# Nanobody variants against a Cupin 2 barrel protein

The target was the Cupin 2 conserved barrel domain-containing protein from Alphaproteobacteria.

Target sequence: MDRQTFEAELKRDGYEVATNTTPGVKVNPEHSHPFDVRAMVVQGAITITSGSETVTYKQGDTWDLARGCLHSESYGPEGAVVLFGRKM

Starting nanobody sequence: QVQLVESGGGLVQAGGSLRLSCAASGYTSRIRDVGWFRQAPGKEREGVAAMDGGDDFTLYADSVKGRFTISRDKGKNTVYLQMDSLKPEDTATYYCAAVALESTGSGPFHWGQGTQVTVSS

In silico complex, binder last:
């Protein structure tokens, strides 16, 4: 999915849109959010672990995280640019 | 045992203001993300406001935008909900929910017991 289409869908569905840039290796340990998240990789890759499932998302891939979903995130040496929406 | 304690609820006339507080106790971890939820009798619990602890970005339900403000003490486990221009339809039990930052990979979503807000016409 291209960035402009995903961003338009986020806004249509009432998400507050933002972009996060992680320049290199990083690990965000397991956590959850009290709000819903939808996200897309614009550049690079991010690995998400939720429960027993680990998935690496690459450019153009999208995922959802419902509020309360425990997950961890990791980035390799190339980092990632992630476009995402947050919604109450 | 982690406990979240809401305070600041009460009875107020329409157009008035209240400030709710949510404090974590029994745990030393820093609160990362926080949300305020509410439930009126006969209705489902709904999200009101949240703060992403990563970038301090704030989110609001459409029904409260411009009237409610979420904030927190820097470096504290205390979060506030300032409620202005209150309406009878804001009457509900208000709950805070929070995620503490955990190095062990366990950061469960904790709920408070709630505080009653009643807005009279």
């Amino acid at each position: 999915m291209d960035r402009q289409t995903f961003e338009a869908e986020l806004k249509r569905d009432g998400y507050e849109v933002a972009t996060n840039t992680t320049p290199g290796v990083k690990v965000n340990p397991e956590h959850s959010h009290p709000f819903d998240v939808r996200a897309m990789v614009v550049q690079g890759a991010i690995t998400i672990t939720s429960g027993s499932e680990t998935v690496t998302y690459k450019q153009g891939d999208t995922w959802d995280l419902a509020r309360g979903c425990l997950h961890s995130e990791s980035y390799g040496p190339e980092g990632a640019v992630v476009l995402f929406g947050r919604k109450m | 045992q982690v406990q979240l304690v809401e305070s600041g609820g009460g009875l107020v006339q329409a157009g008035g203001s209240l400030r709710l507080s949510c404090a974590a106790s029994g745990y030393t971890s820093r609160i990362r993300d926080v949300g305020w939820f509410r439930q009126a009798p006969g209705k489902e619990r709904e999200g009101v406001a949240a703060m992403d602890g990563g970038d301090d970005f704030t989110l609001y339900a459409d029904s409260v935008k411009g009237r409610f403000t979420i904030s927190r003490d820097k470096g504290k486990n205390t979060v506030y909900l300032q409620m202005d221009s209150l309406k009878p339809e804001d009457t509900a039990t208000y709950y805070c929910a929070a995620v503490a930052l955990e190095s062990t990979g366990s950061g469960p979503f904790h709920w408070g017991q709630g505080t009653q807000v009643t807005v009279s016409s």

Every structure and every effect on binding described here came from computation, and none was measured.

1. The first variant, F57I+V99T, gave a predicted loss against the starting design. Binder F57 in CDR2 had rested against target E16 and R86, and binder V99 in CDR3 against target S32. The changes removed an aromatic ring and added a hydroxyl, but the variant could not be placed reliably on the target, and neither could be blamed alone.

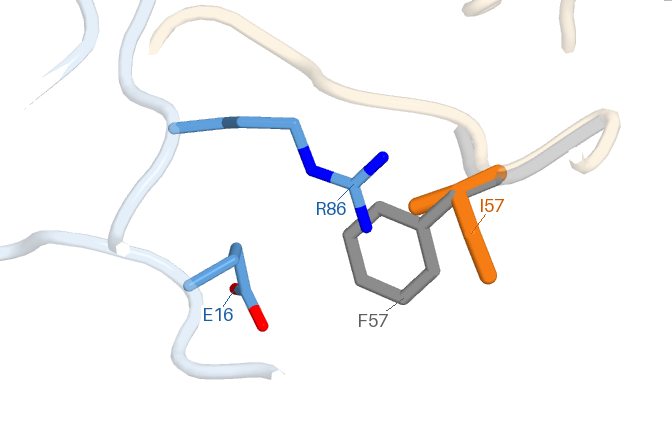
F57I beside target E16 and R86, with the old side chain gray, the new one orange and target residues blue. Each close-up shows one of several predicted models, with close polar atoms joined by dashes; the text follows the consensus of the predictions, so the two can differ.

2. With G35R+S106G+G107V, predicted binding was greatly reduced. Binder G35 in CDR1 had only grazed target P34. In CDR3, S106 had brushed target E30, and G107 target E30, S32 and L70. No dependable complex emerged. Replacing glycines so near the target may have caused crowding or altered the backbone's shape.

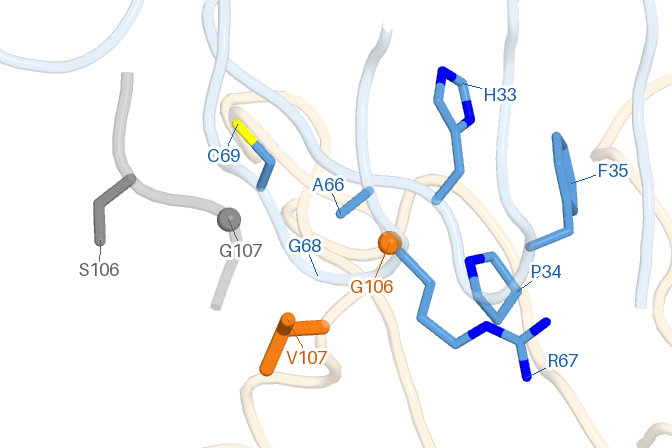
G107V and S106G, overlaid on the earlier design's pose, near target H33 to F35 and A66 to C69.

3. R32L alone scored far below the starting design. This CDR1 arginine had leaned on target H31, and with leucine the binding arrangement became uncertain. A shorter, purely hydrophobic side chain may have suited the site poorly, although the modest original contact hardly explained so large a drop.

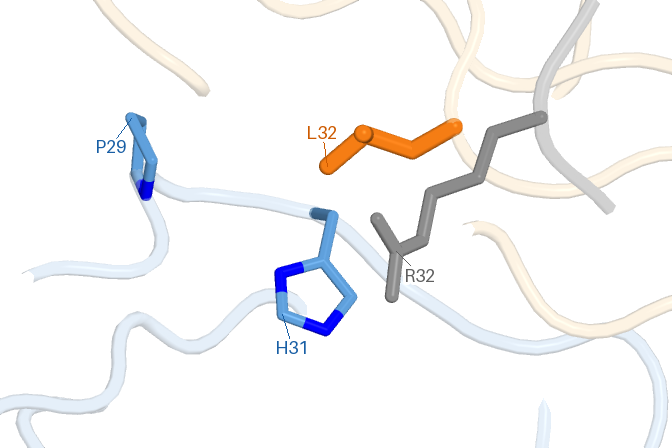
R32L with target P29 and H31.

4. F57Y was predicted to diminish binding. It added just a hydroxyl to the CDR2 ring lying against target E16 and R86. Those charged strand residues might seem good hydrogen-bond partners, yet no trustworthy placement was found. Perhaps the hydroxyl lacked room, or was costly to take out of water.

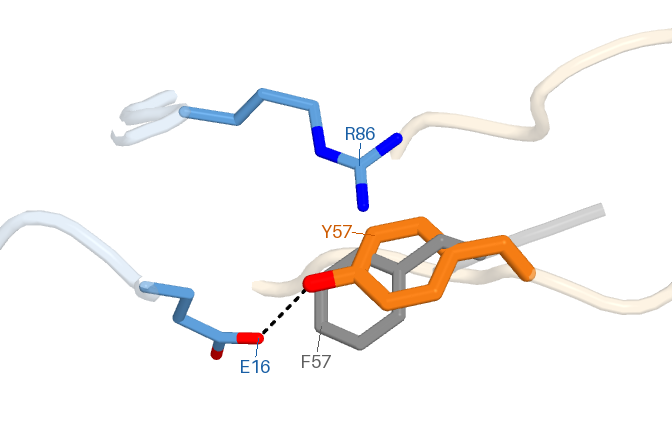
F57Y with target E16 and R86.

5. For D55E+L59D+E102F, the modelled interaction got much weaker. In CDR2, D55 had formed a salt bridge with target R86, while L59 had nestled among target E16, F35, R86 and M88. Binder E102 in CDR3 had no stable partner. The new contacts could not be established, but L59D was a plausible culprit, putting a negative charge into a partly hydrophobic patch beside target E16.

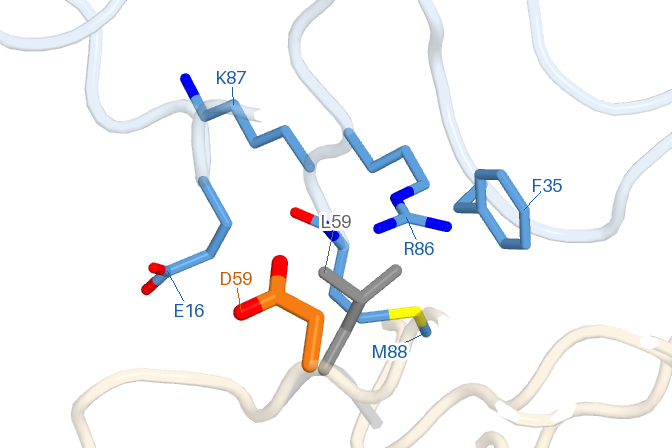
L59D, overlaid on the earlier design's pose, with target E16, F35, R86, K87 and M88.

6. V34M+F57I+G107Y brought a large predicted loss, so the starting design remained the best design so far. Binder V34 in CDR1 had skimmed target P34, and binder G107 had sat lightly against the loop carrying target E30 and S32. Both grew bulkier while binder position 57 lost its ring. Without a reliable complex, the cause stayed unresolved.

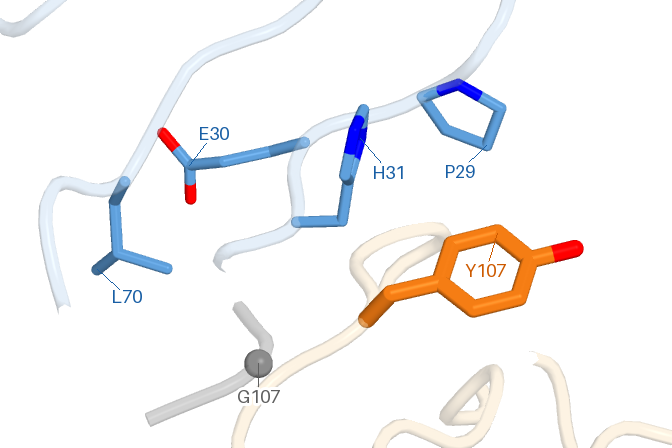
G107Y with target P29, E30, H31 and L70.

7. F109I improved predicted binding and was carried forward. In CDR3, the phenylalanine had lain against target P34. Isoleucine kept that contact and also reached target G68, and the backbone of binder G107 gained a hydrogen bond to target S32. The smaller, branched side chain probably let CDR3 settle more closely against this target loop.

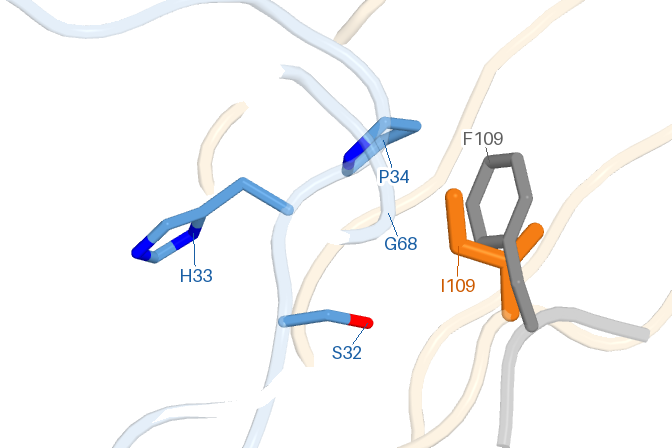
F109I with target S32, H33, P34 and G68.

8. F57W+S106H scored far below the new best design so far. Tryptophan enlarged the CDR2 ring that had met target E16 and R86, and histidine replaced a small CDR3 serine near target E30. The variant had no convincing position on the target. Together with F57Y, it suggested limited room at binder position 57, though the histidine could also have contributed.

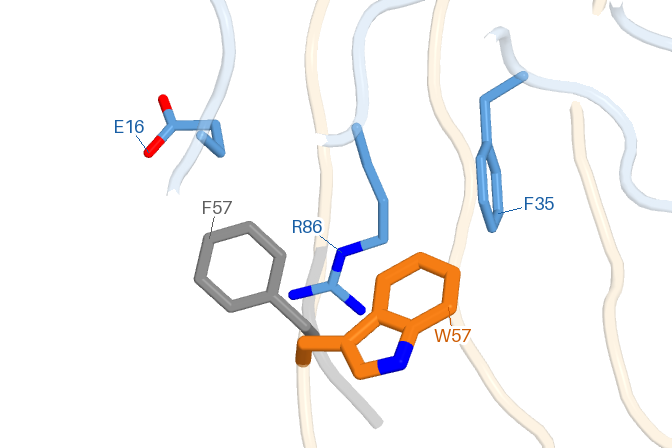
F57W with target E16, F35 and R86.

9. D33L was predicted to diminish binding sharply. This CDR1 aspartate had hydrogen-bonded to target H33 while fitting against target P34 and F35. Leucine is broadly similar in shape, but its side chain cannot form hydrogen bonds. No secure placement emerged, and the likeliest reading was that this spot needed a polar partner for the histidine despite its hydrophobic neighbors.

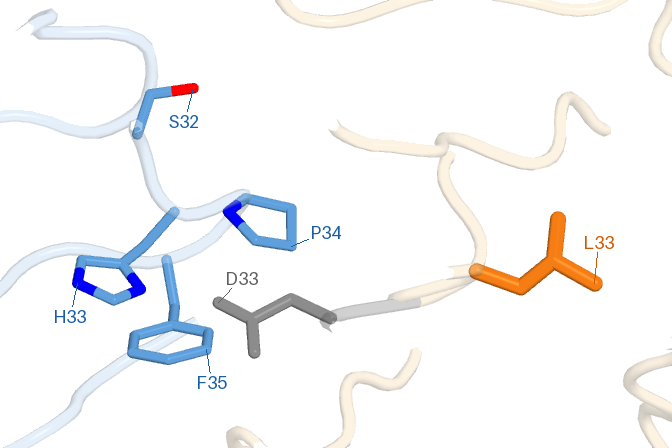
D33L, overlaid on the earlier design's pose, with target S32, H33, P34 and F35.

10. R32Y+V99T+I109F made the modelled interaction much weaker. Binder Y32 lay against target H31, which the arginine had by then only grazed, and binder T99 hydrogen-bonded to the backbone of target S32. The restored binder F109 touched target H33, P34 and G68, and CDR2 picked up contacts too. However, framework F37 lost target R67 and M88, and binder G107 lost a backbone hydrogen bond to target S32. That bond had arrived with I109, so the returning ring may have unseated CDR3 at a cost the new contacts could not repay.

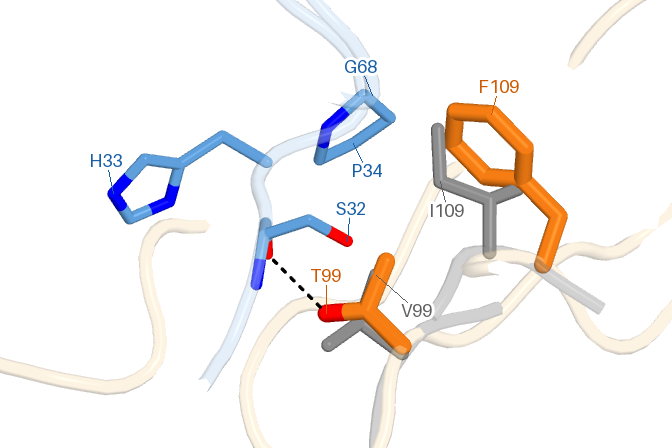
I109F and V99T with target S32, H33, P34 and G68.

11. V34A+G54S+G107R produced a predicted gain, and all three changes were kept. Binder R107 preserved the glycine's backbone hydrogen bonding to target S32, added a backbone-to-backbone bond with target E30, and lay against target H31. Binder S106 also gained a hydrogen bond to target E30, and the backbone of binder I109 to target S32, although binder V99 eased away from that serine. Binder A34 still only skimmed target P34, and position 54 in CDR2 remained without a lasting contact. Closer pairing between CDR3 and the target loop seemed the likely cause, but G107R was not tested alone.

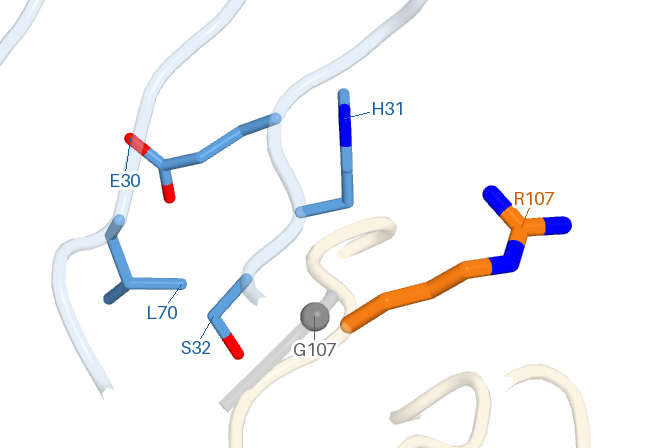
G107R with target E30, H31, S32 and L70.

12. With D55E+I109V, predicted binding was reduced. Glutamate at binder position 55 maintained the salt bridge to target R86. Binder V109 retained the backbone hydrogen bond to target S32 but no longer packed against target H33, P34 and G68. Valine, one carbon smaller, apparently fell short of that surface, though a cost from the longer acid could not be excluded.

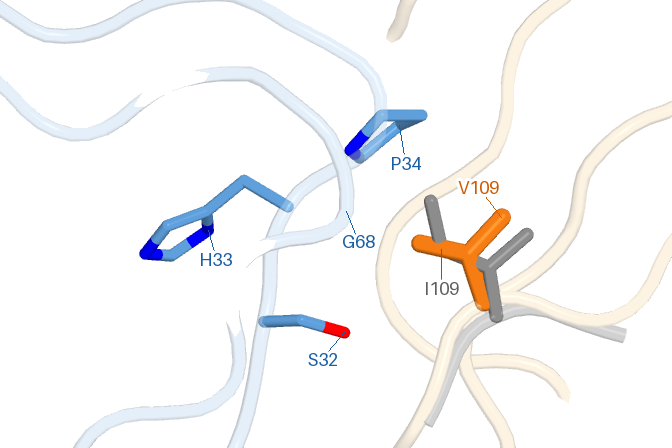
I109V with target S32, H33, P34 and G68.

13. A50I+L59Y+V99K led to a large predicted loss. In CDR2, A50 and L59 had both touched target M88, with the leucine also meeting target E16, F35 and R86. Binder V99 had only light contact with target S32, H33 and P34. Every replacement was larger and one added charge, so overcrowding was plausible, but there was no credible complex to check it against.

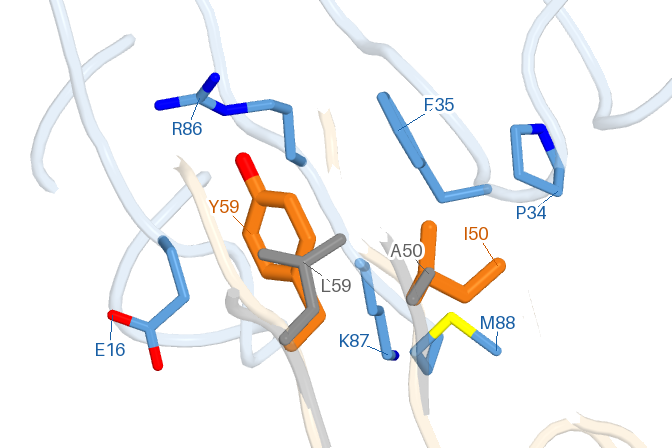
L59Y and A50I, overlaid on the earlier design's pose, with target E16, P34, F35, R86, K87 and M88.

14. R32Y+F57V was predicted to boost binding and became the best design so far. Binder V57 met target E16 and R86, as the phenylalanine had. At binder position 32, neither the arginine nor the tyrosine now held a persistent contact. The contacts therefore did not explain the gain. A ring at position 57 was evidently dispensable here, but neither change could take the credit alone.

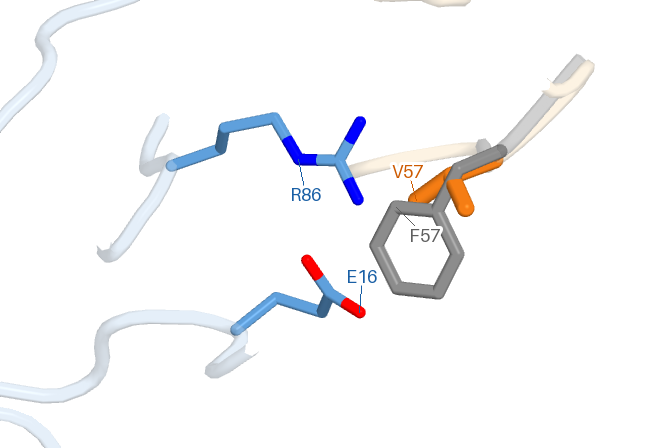
F57V with target E16 and R86.

15. G35L+D55Y scored far below the best design so far. Binder Y55 exchanged the salt bridge with target R86 for packing against target N20 and F84. In CDR1, L35 pressed against target P34 and M88, while framework F37 lost target P34, R67 and M88. The leucine seemed to have displaced its own neighbor, and either that or the missing salt bridge could have driven the loss.

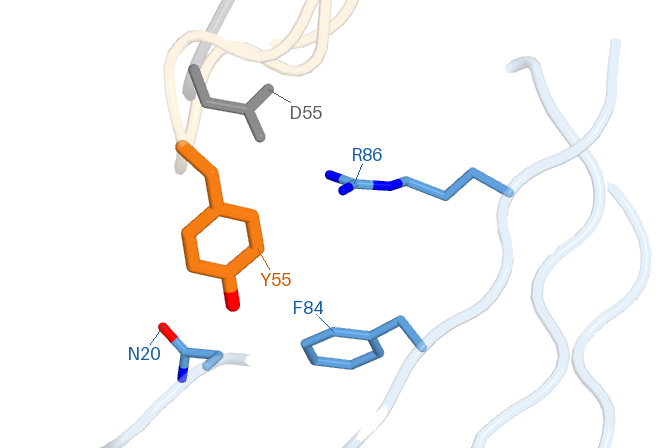
D55Y with target N20, F84 and R86.

16. With D55R alone, the modelled interaction got far weaker. The new CDR2 arginine touched target N20 and hydrogen-bonded to it, but placed a positive charge near target R86, where the salt bridge had been. Binder V57 also lost contact with target E16. Turning attraction into repulsion most likely outweighed the new hydrogen bond.

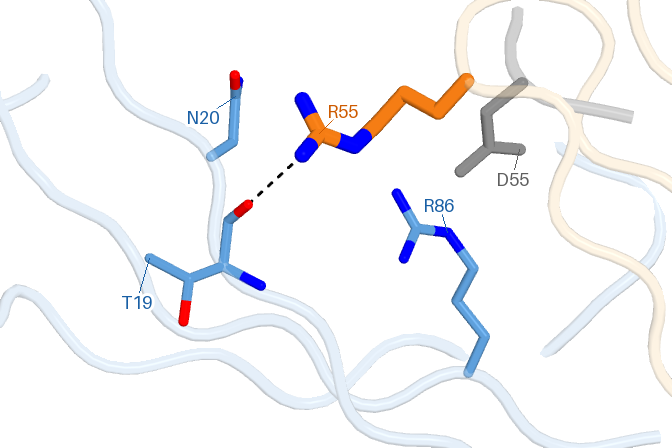
D55R with target T19, N20 and R86.

The best design overall was variant 14, which carried R32Y+V34A+G54S+F57V+G107R+F109I. Its predicted binding was greatly improved over the start, and its interface was modelled with confidence.

Final nanobody sequence: QVQLVESGGGLVQAGGSLRLSCAASGYTSRIYDAGWFRQAPGKEREGVAAMDGSDDVTLYADSVKGRFTISRDKGKNTVYLQMDSLKPEDTATYYCAAVALESTGSRPIHWGQGTQVTVSS

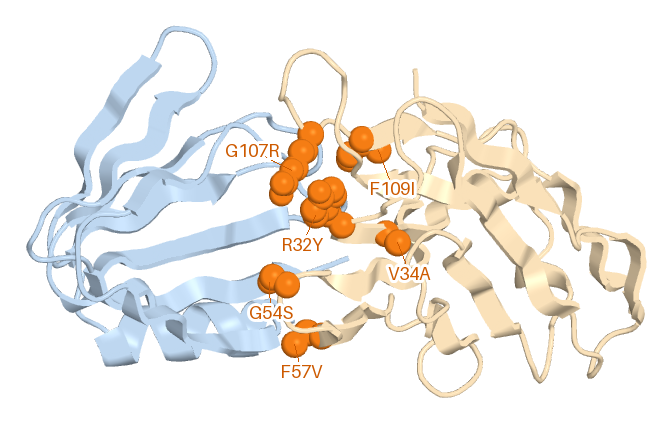
The whole final complex, with the target pale blue, the binder pale orange and side chains that differ from the start as orange spheres.

Overall, the predictions favored a binder that gripped the target loop from E30 to F35 together with the patch around target E16, R86 and M88. Along the loop, they favored CDR3 backbone hydrogen bonds to target E30 and S32, with binder S106 bonding to target E30 and binder R107 lying on target H31. Isoleucine was preferred at binder position 109, apparently being compact enough to fit yet long enough to reach target P34 and G68. In CDR1, D33 supplied the polar partner for target H33.

Around target R86, the predictions favored negative charge, supplied by binder D52 and D55, though only the latter was varied. Beside these acids, binder A50, V57 and L59 provided small to medium hydrophobic side chains, and framework F37 covered target P34, R67 and M88, with binder G35 probably leaving it room.

The clearest things to avoid were a positive charge at binder position 55, a hydrophobic replacement for binder D33 and, at least in the starting design, R32L or F57Y. Combined changes also argued, less directly, against added bulk at binder positions 35, 50 and 57, and against an acid or a large ring at 59. New contacts tended not to improve predicted binding when they came at the expense of the D55 salt bridge, the F37 packing or the CDR3 backbone hydrogen bonds.